Designing an antibody against a sigma factor region 4 domain

How does an antibody grip a helical surface where tyrosines and leucines lie beside lysines and arginines? It must bury greasy groups without stranding charges away from water. Our target is an RNA polymerase sigma factor 70 region 4 type 2 domain-containing protein from Eubacteriales, possibly just one domain of it. All structures and effects of sequence changes here are computed, not measured.

Target sequence: MLLRQERQAAVNRALTRLSPDEQTLFYRKYYYLQPTAQIAAELGTTERAVEGRLYRLKKRLRKLLGGEGYAGP

Starting antibody Fv: VH: EVQLQQSGAELARPGASVKLSCKASGYTFTFDLIQWVKQRPGQGLEWIGAINLGPGNTRYIQNFKGKATLTADKSSSTAYMQLSSLASEDSAVYYCARSPFIALFSTTLYWGQGTSVTVSS VL: DIVMTQSPASLSMAIGEKVTIRCITSTDIFDDLNWYQQKPGEPPKLLISEATTLQPGVPSRFSSSGYGTDFVFTIENMLSEDVADYYCLQLLVLPLTFGGGTKLEIK

A model of the two together, with the target as the first chain:
């Protein structure tokens, strides 16, 4: 229970360290499950550019979460 | 430590519907995904769709729109897939797989044991 | 959708031989590729994540390399317990897409 709350807080802290554009992209992908074609069209860019941004965002979040989780498992 | 328990085997007639369940153990985050995969006998793996357990948003591959309906009960951490208008090509093993938010960044999927669906006249 | 072209579709190898399986993607997926082993009646088992990372408990005779669109999976010194179906999977975008699979048998 306490460990889950610590993990949730770490996720929330990592998300708040993203830029507003990065946060929007994260929610489009993982909360709303938008296709990359939709994201690309709405952002005025290519699917390839969206895919590259999502890849880098995933790697950045992994690093941020790694820095947050060292007080528990 | 993440485990998925899928419902038991289904035998159905053509034209019927079945509802498969996938219960996740452990805590779910807003962005956790339950993904569904089909495997016909002797054939490969085919992604059907996904649902996030928090908000209940769904995504389907085109071939399964209208065939599969994904729902979730957050209070029991259970995802469901209903298959409608069953035909012989729907006979397959159906897997659920979980992408917990923390594990997503290690590219790990946690797989259920599979549910066999047999459609026979 | 990202198309995953896996080859060969089937492969017969003698014990001790080197197994090579290839996965070609329709677009650059960086290193977001996993390799799975599947035995009859079981769900897929993750062997290698992020193109090259061997999972805990997986024997070192398994390896993989690649980045971008061309990925190679290798079993050095095949053993009888390696008889299974093998799949690559991209996890860059939804829908997740699998290679067509490789059925590995003993010659």
């Amino acid at each position: 229970m306490l460990l889950r709350q610590e993990r949730q807080a770490a996720v929330n802290r990592a998300l708040t360290r993203l830029s507003p554009d990065e946060q929007t992209l994260f929610y489009r992908k993982y909360y709303y499950l938008q296709p990359t074609a939709q994201i690309a069209a709405e952002l005025g860019t290519t699917e390839r550019a969206v895919e590259g941004r999502l890849y880098r965002l995933k790697k950045r979040l992994r690093k941020l979460l790694g820095g947050e989780g060292y007080a528990g498992p | 430590e993440v485990q998925l328990q899928q419902s038991g085997a289904e035998l159905a007639r053509p034209g019927a519907s079945v509802k498969l369940s996938c219960k996740a153990s452990g805590y779910t985050f807003t962005f956790d995904l339950i993904q569904w995969v089909k495997q016909r006998p002797g054939q490969g793996l085919e992604w059907i769709g996904a649902i996030n357990l928090g908000p209940g948003n769904t995504r389907y591959i085109q071939n399964f729109k209208g065939k599969a309906t994904l729902t979730a009960d957050k209070s029991s951490s259970t995802a469901y897939m209903q298959l409608s208008s069953l035909a012989s090509e729907d006979s397959a093993v159906y897997y659920c797989a979980r992408s917990p938010f923390i594990a997503l960044f290690s590219t790990t999927l946690y797989w259920g044991q599979g549910t066999s669906v047999t459609v026979s006249s | 959708d990202i198309v995953m072209t896996q080859s060969p579709a089937s492969l017969s190898m003698a014990i001790g031989e080197k197994v090579t399986i290839r996965c070609i993607t329709s677009t650059d997926i960086f290193d977001d590729l996993n390799w799975y082993q599947q035995k009859p009646g079981e769900p897929p088992k993750l062997l290698i994540s992020e193109a090259t990372t061997l999972q805990p408990g997986v024997p070192s005779r398994f390896s993989s390399s690649g980045y971008g669109t061309d990925f190679v999976f290798t079993i050095e010194n095949m053993l009888s317990e390696d008889v299974a179906d093998y799949y690559c999977l991209q996890l860059l975008v939804l829908p997740l897409t699998f290679g067509g699979g490789t059925k590995l048998e003993i010659k």

Binder residues carry H: or L: for the heavy or light chain, numbered sequentially along each, and target residues have no prefix. Each mutant is built on and compared with the reference, the best design so far. Initially, the heavy chain covers an aromatic patch around Phe26, Tyr30 and Tyr31, while the light chain faces Tyr55 and its basic neighbours Lys58, Lys59 and Arg62.

My reading of H:F101Y/H:F105L/H:S106A is that predicted binding stays about the same. In CDR-H3, H:Tyr101 leaves Val11 and Phe26 for Arg7 and Tyr70. H:Leu105 lets go of Leu65 but keeps Lys58, Leu61 and Arg62, suggesting that this position does not require a ring. The starting design remains the reference.

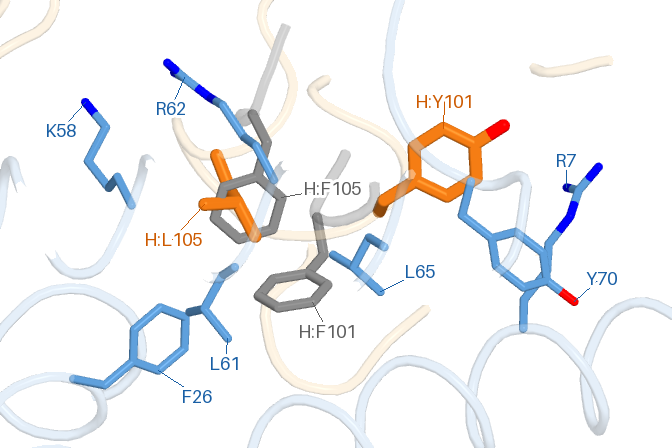
H:F105L and H:F101Y near Phe26, Leu61, Arg62 and Tyr70, with old side chains gray, new ones orange and target residues blue. The close-ups each come from a single predicted structure, whose polar contacts are dashed; the text follows the consensus of the predictions, so the two can differ.

H:L104R/L:D32G/L:L91G is probably a worse binder, as modelled. H:Arg104 gives up the leucine's contact with Tyr30 and only grazes Arg62. In CDR-L1, L:Gly32 has no side chain to rest against Tyr55 or pair with Lys58. Either loss could explain the decline.

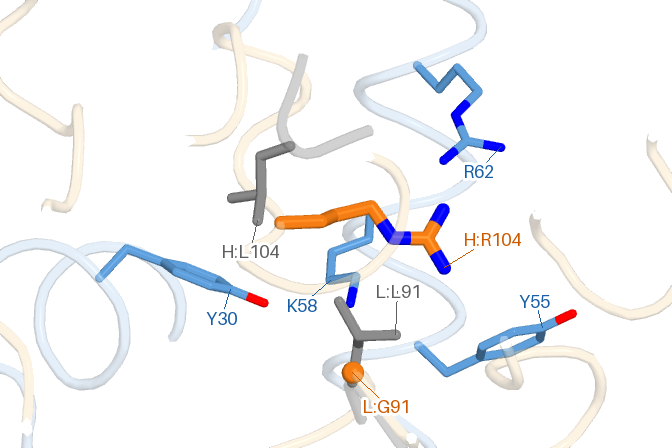
H:L104R and L:L91G with Tyr30, Tyr55, Lys58 and Arg62.

H:T107P/L:F30L/L:D32T is expected to disfavor complex formation. L:Phe30 spanned Arg48, Gly52 and Tyr55, whereas leucine reaches only Tyr55. L:Thr32 still meets that tyrosine but cannot form a salt bridge to Lys58, so lost charge pairing is again a suspect.

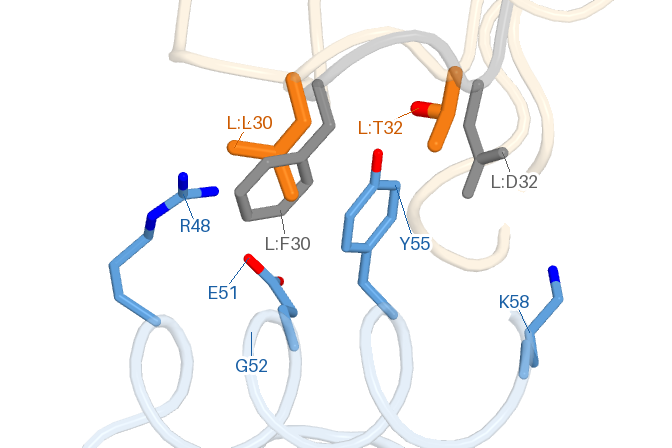
L:F30L and L:D32T with Arg48, Gly52, Tyr55 and Lys58.

I read H:G26E/H:A50F/L:L92H as greatly weakening predicted binding. L:Leu92 in CDR-L3 had lain against Glu51 and Tyr55, while H:Gly26 and H:Ala50 only skirted the target. The mutant cannot be placed reliably, so there are no new contacts to tell us why.

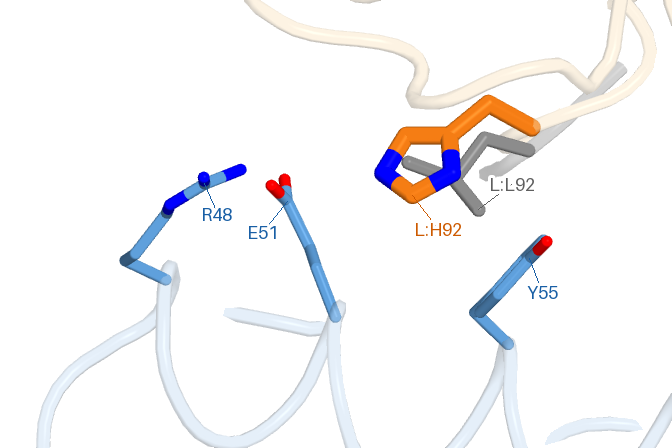
The L:L92H site with Arg48, Glu51 and Tyr55.

H:Y27R/L:D28Q/L:L92M is probably a neutral change, by the calculation. H:Arg27 loosens the contact with Arg4, and L:Gln28 loses the salt bridge to Arg48, although L:Thr27 now hydrogen-bonds there. L:Met92 retains Glu51 and a backbone hydrogen bond to Lys29. The Arg48 charge pair appears dispensable, and the reference stands.

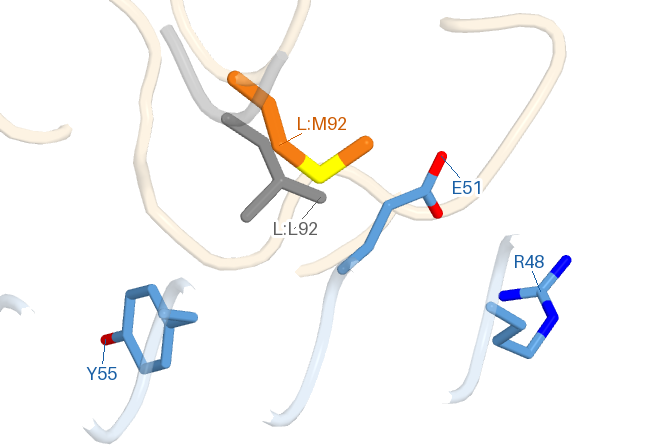
L:L92M with Arg48, Glu51 and Tyr55.

H:F101L/L:D32N/L:E50D likely disfavors the modelled complex. H:Leu101 preserves the contacts with Val11 and Phe26. L:Asn32 offers Lys58 a neutral hydrogen bond in place of a salt bridge, and the shorter L:Asp50 in CDR-L2 keeps Arg62 but swaps Lys59 for Lys58. This basic cluster may be sensitive to where the acids sit.

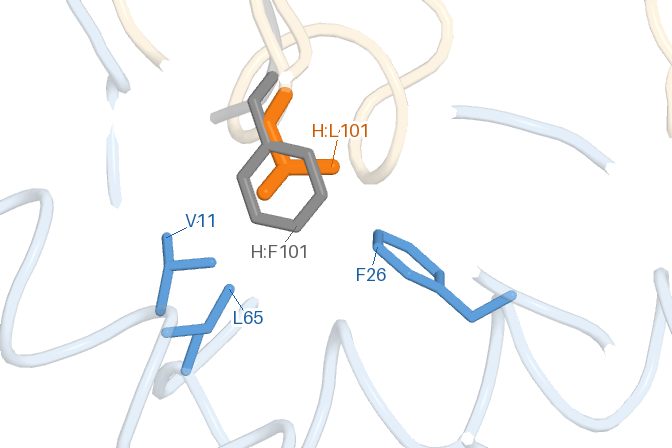
H:F101L with Val11, Phe26 and Leu65.

My reading of H:F105L/H:S106W/L:L92F is that predicted binding strengthens, making this the new reference. Where serine only brushed Arg62, H:Trp106 lies against it and Gly72 in the target's tail. A broad indole ring suits both an arginine side chain and exposed backbone. H:Leu105 exchanges Leu65 for Phe26, and L:Phe92 keeps Glu51 and Lys29. The tryptophan is a plausible cause, but it is not tested alone.

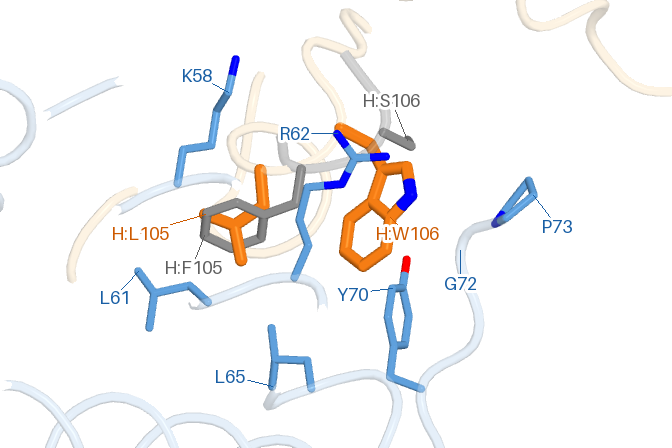
H:F105L and H:S106W with Leu61, Arg62, Gly72 and Pro73.

H:L33F/L:D31R/L:L94I is predicted to be a much worse binder. L:Asp31 had hydrogen-bonded to Tyr55 and paired with Lys59. Arginine loses these interactions and brings positive charge close to Arg62, while L:Glu50 also parts from Lys59. Repulsion plausibly outweighs the new contact between H:Phe33 and Tyr30.

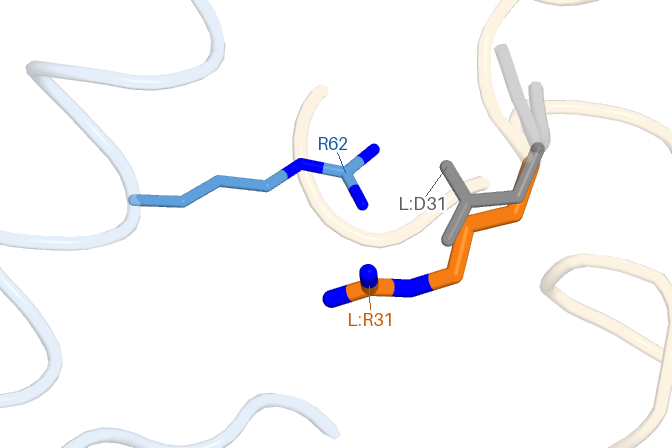
L:D31R near Arg62, with the old binder superimposed on the new pose.

H:F31Y/H:L33V/H:L104I is expected to disfavor complex formation. In CDR-H1, H:Tyr31 gains a hydrogen bond to Tyr27 but stops packing against Tyr30, and the smaller H:Val33 draws back from Leu33. H:Ile104 also leaves Tyr30, for Leu65. Poorer coverage of the aromatic patch may be the cost.

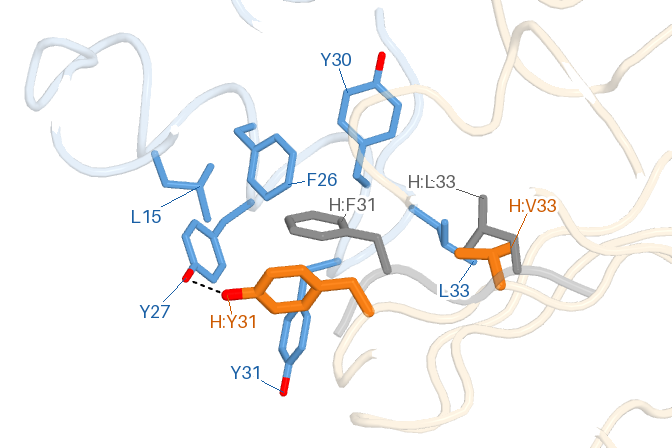
H:F31Y and H:L33V with Phe26, Tyr27, Tyr30, Tyr31 and Leu33.

I read H:P55Y/H:W106Q/L:D31Q as weakening predicted binding. H:Tyr55 in CDR-H2 meets Tyr31, as proline did. H:Gln106, however, only skims Arg62 and the tail, and L:Gln31 finds no lasting partner. With a large ring and a negative charge removed together, we cannot apportion the loss.

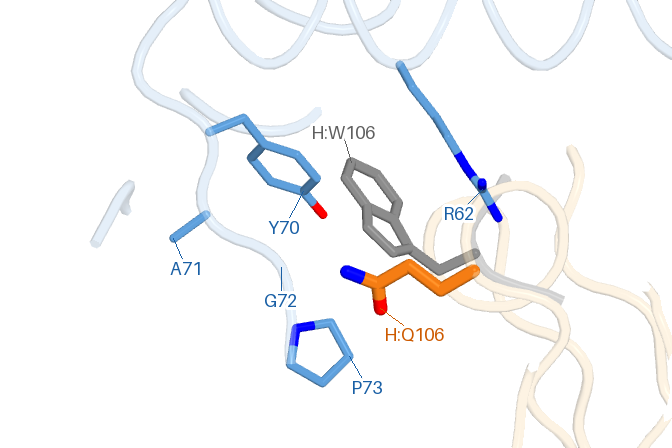
H:W106Q with Arg62, Ala71, Gly72 and Pro73.

H:I51V/L:D31Y/L:E50D is probably a worse binder, as modelled. H:Ile51 had little contact to lose. L:Tyr31 makes only glancing contact with Tyr55, and L:Asp50 pairs with Arg62 alone. Lys59 thus loses its acidic partners, which seems a reasonable explanation.

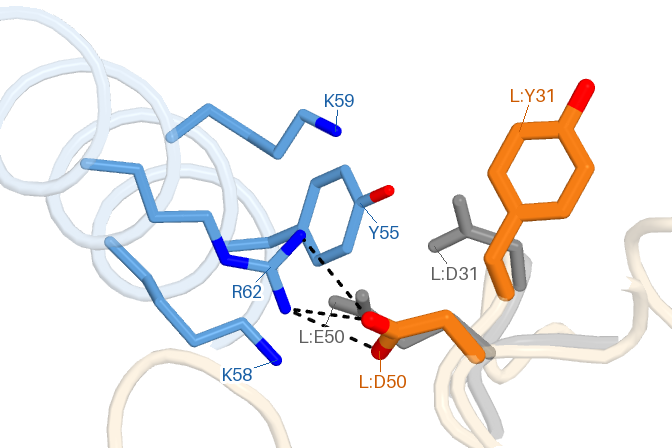
L:E50D and L:D31Y with Tyr55, Lys58, Lys59 and Arg62.

H:T30P/H:L104M/L:V93T is expected to favor complex formation, and becomes the reference. H:Pro30 sits against Leu15 and Tyr27, where threonine met Tyr31. Flexible, nonpolar H:Met104 keeps Tyr30 and adds Phe26. L:Thr93 trades valine's packing against Glu51 for a hydrogen bond to Lys29. Each change is chemically sensible, and the credit belongs to the set.

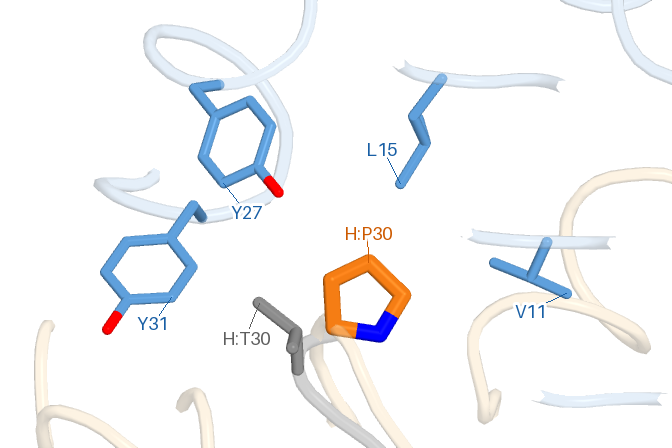
H:T30P with Val11, Leu15, Tyr27 and Tyr31.

My reading of H:P55A/H:I102F/L:F30Y is that predicted binding weakens. H:Ala55 keeps Tyr31, and H:Phe102 adds Tyr70 to its contact with Pro73. L:Tyr30 extends beyond Tyr55 to Gly52 and hydrogen-bonds to Arg48. Although H:Pro30 slips off Leu15, these mostly richer contacts do not explain the result.

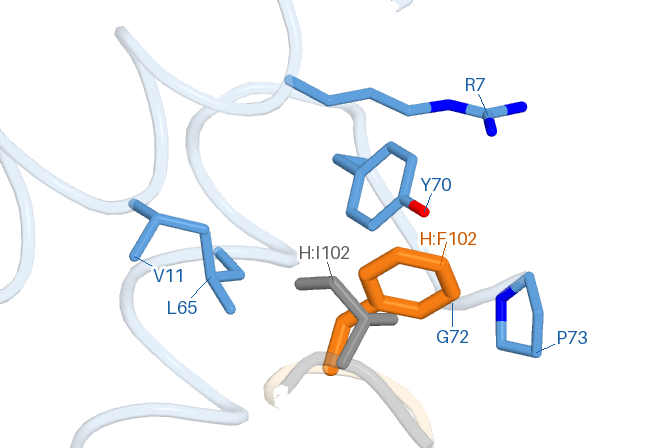
H:I102F with Leu65, Tyr70, Gly72 and Pro73.

H:L105K/L:E50M/L:T93P is predicted to be a far worse binder. H:Lys105 abandons the leucine's place against Lys58, Leu61 and Arg62. L:Met50 cannot form salt bridges to Lys59 and Arg62, L:Pro93 loses the hydrogen bond to Lys29, and the antibody shifts on the target. Adding a positive charge while removing a negative one probably suits this basic helix badly.

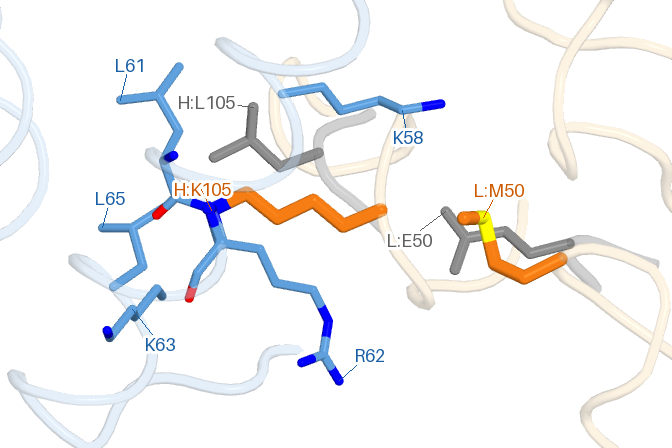
H:L105K and L:E50M near Lys58, Leu61 and Arg62, with the old binder superimposed on the new pose.

H:P30T/H:P55G/H:W106F likely disfavors the modelled complex. H:Thr30 returns from Leu15 to Tyr31, and H:Gly55 scarcely reaches Tyr31. H:Phe106 retains Arg62, Gly72 and Pro73 but loses Leu65 and Ala71. It lacks the indole NH that lets tryptophan hydrogen-bond to the Ala71 backbone. That may matter, as may the removal of the rigid prolines.

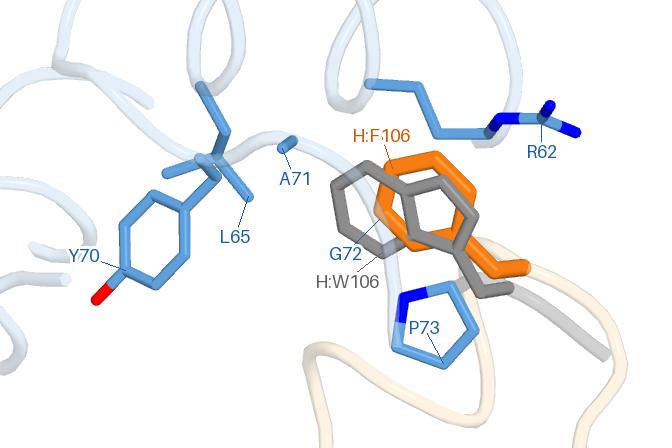
H:W106F with Arg62, Leu65, Ala71, Gly72 and Pro73.

The best design overall therefore carries H:T30P/H:L104M/H:F105L/H:S106W/L:L92F/L:V93T. It is predicted to bind better than the start, with moderate confidence in the modelled interface.

Final antibody Fv: VH: EVQLQQSGAELARPGASVKLSCKASGYTFPFDLIQWVKQRPGQGLEWIGAINLGPGNTRYIQNFKGKATLTADKSSSTAYMQLSSLASEDSAVYYCARSPFIAMLWTTLYWGQGTSVTVSS VL: DIVMTQSPASLSMAIGEKVTIRCITSTDIFDDLNWYQQKPGEPPKLLISEATTLQPGVPSRFSSSGYGTDFVFTIENMLSEDVADYYCLQLFTLPLTFGGGTKLEIK

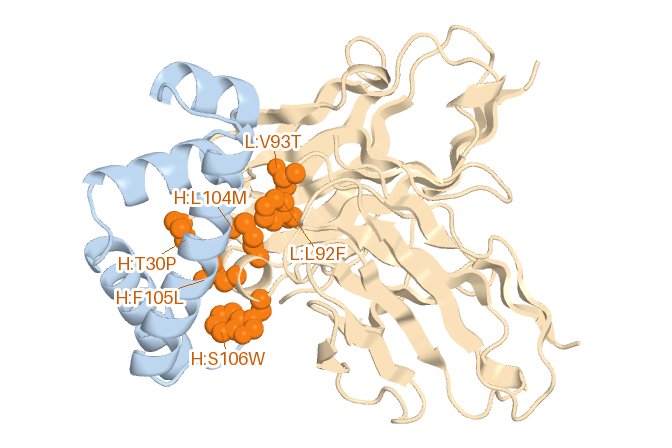
The whole final complex, with the target pale blue, the binder pale orange and side chains that differ from the start as orange spheres.

The predictions favor nonpolar coverage of the patch formed by Leu15, Phe26, Tyr27, Tyr30 and Leu33, supplied by H:Pro30, H:Phe31, H:Leu33, H:Phe101 and H:Met104. They favor a hydrophobic residue such as H:Leu105 against Leu61, and H:Trp106 across Arg62 and the tail. Around Tyr55, Lys58, Lys59 and Arg62, they favor keeping L:Asp31, L:Asp32 and L:Glu50, since every mutant altering one of these acids fares worse. Nearby, L:Phe30 and L:Phe92 flank Tyr55, and L:Thr93 offers Lys29 a hydroxyl.

The predictions argue against positive charge at L:31, H:104 or H:105, against neutralizing or shortening those acids, and against assuming that more contacts mean a better design. Because substitutions always come in groups, each single-position preference remains an inference.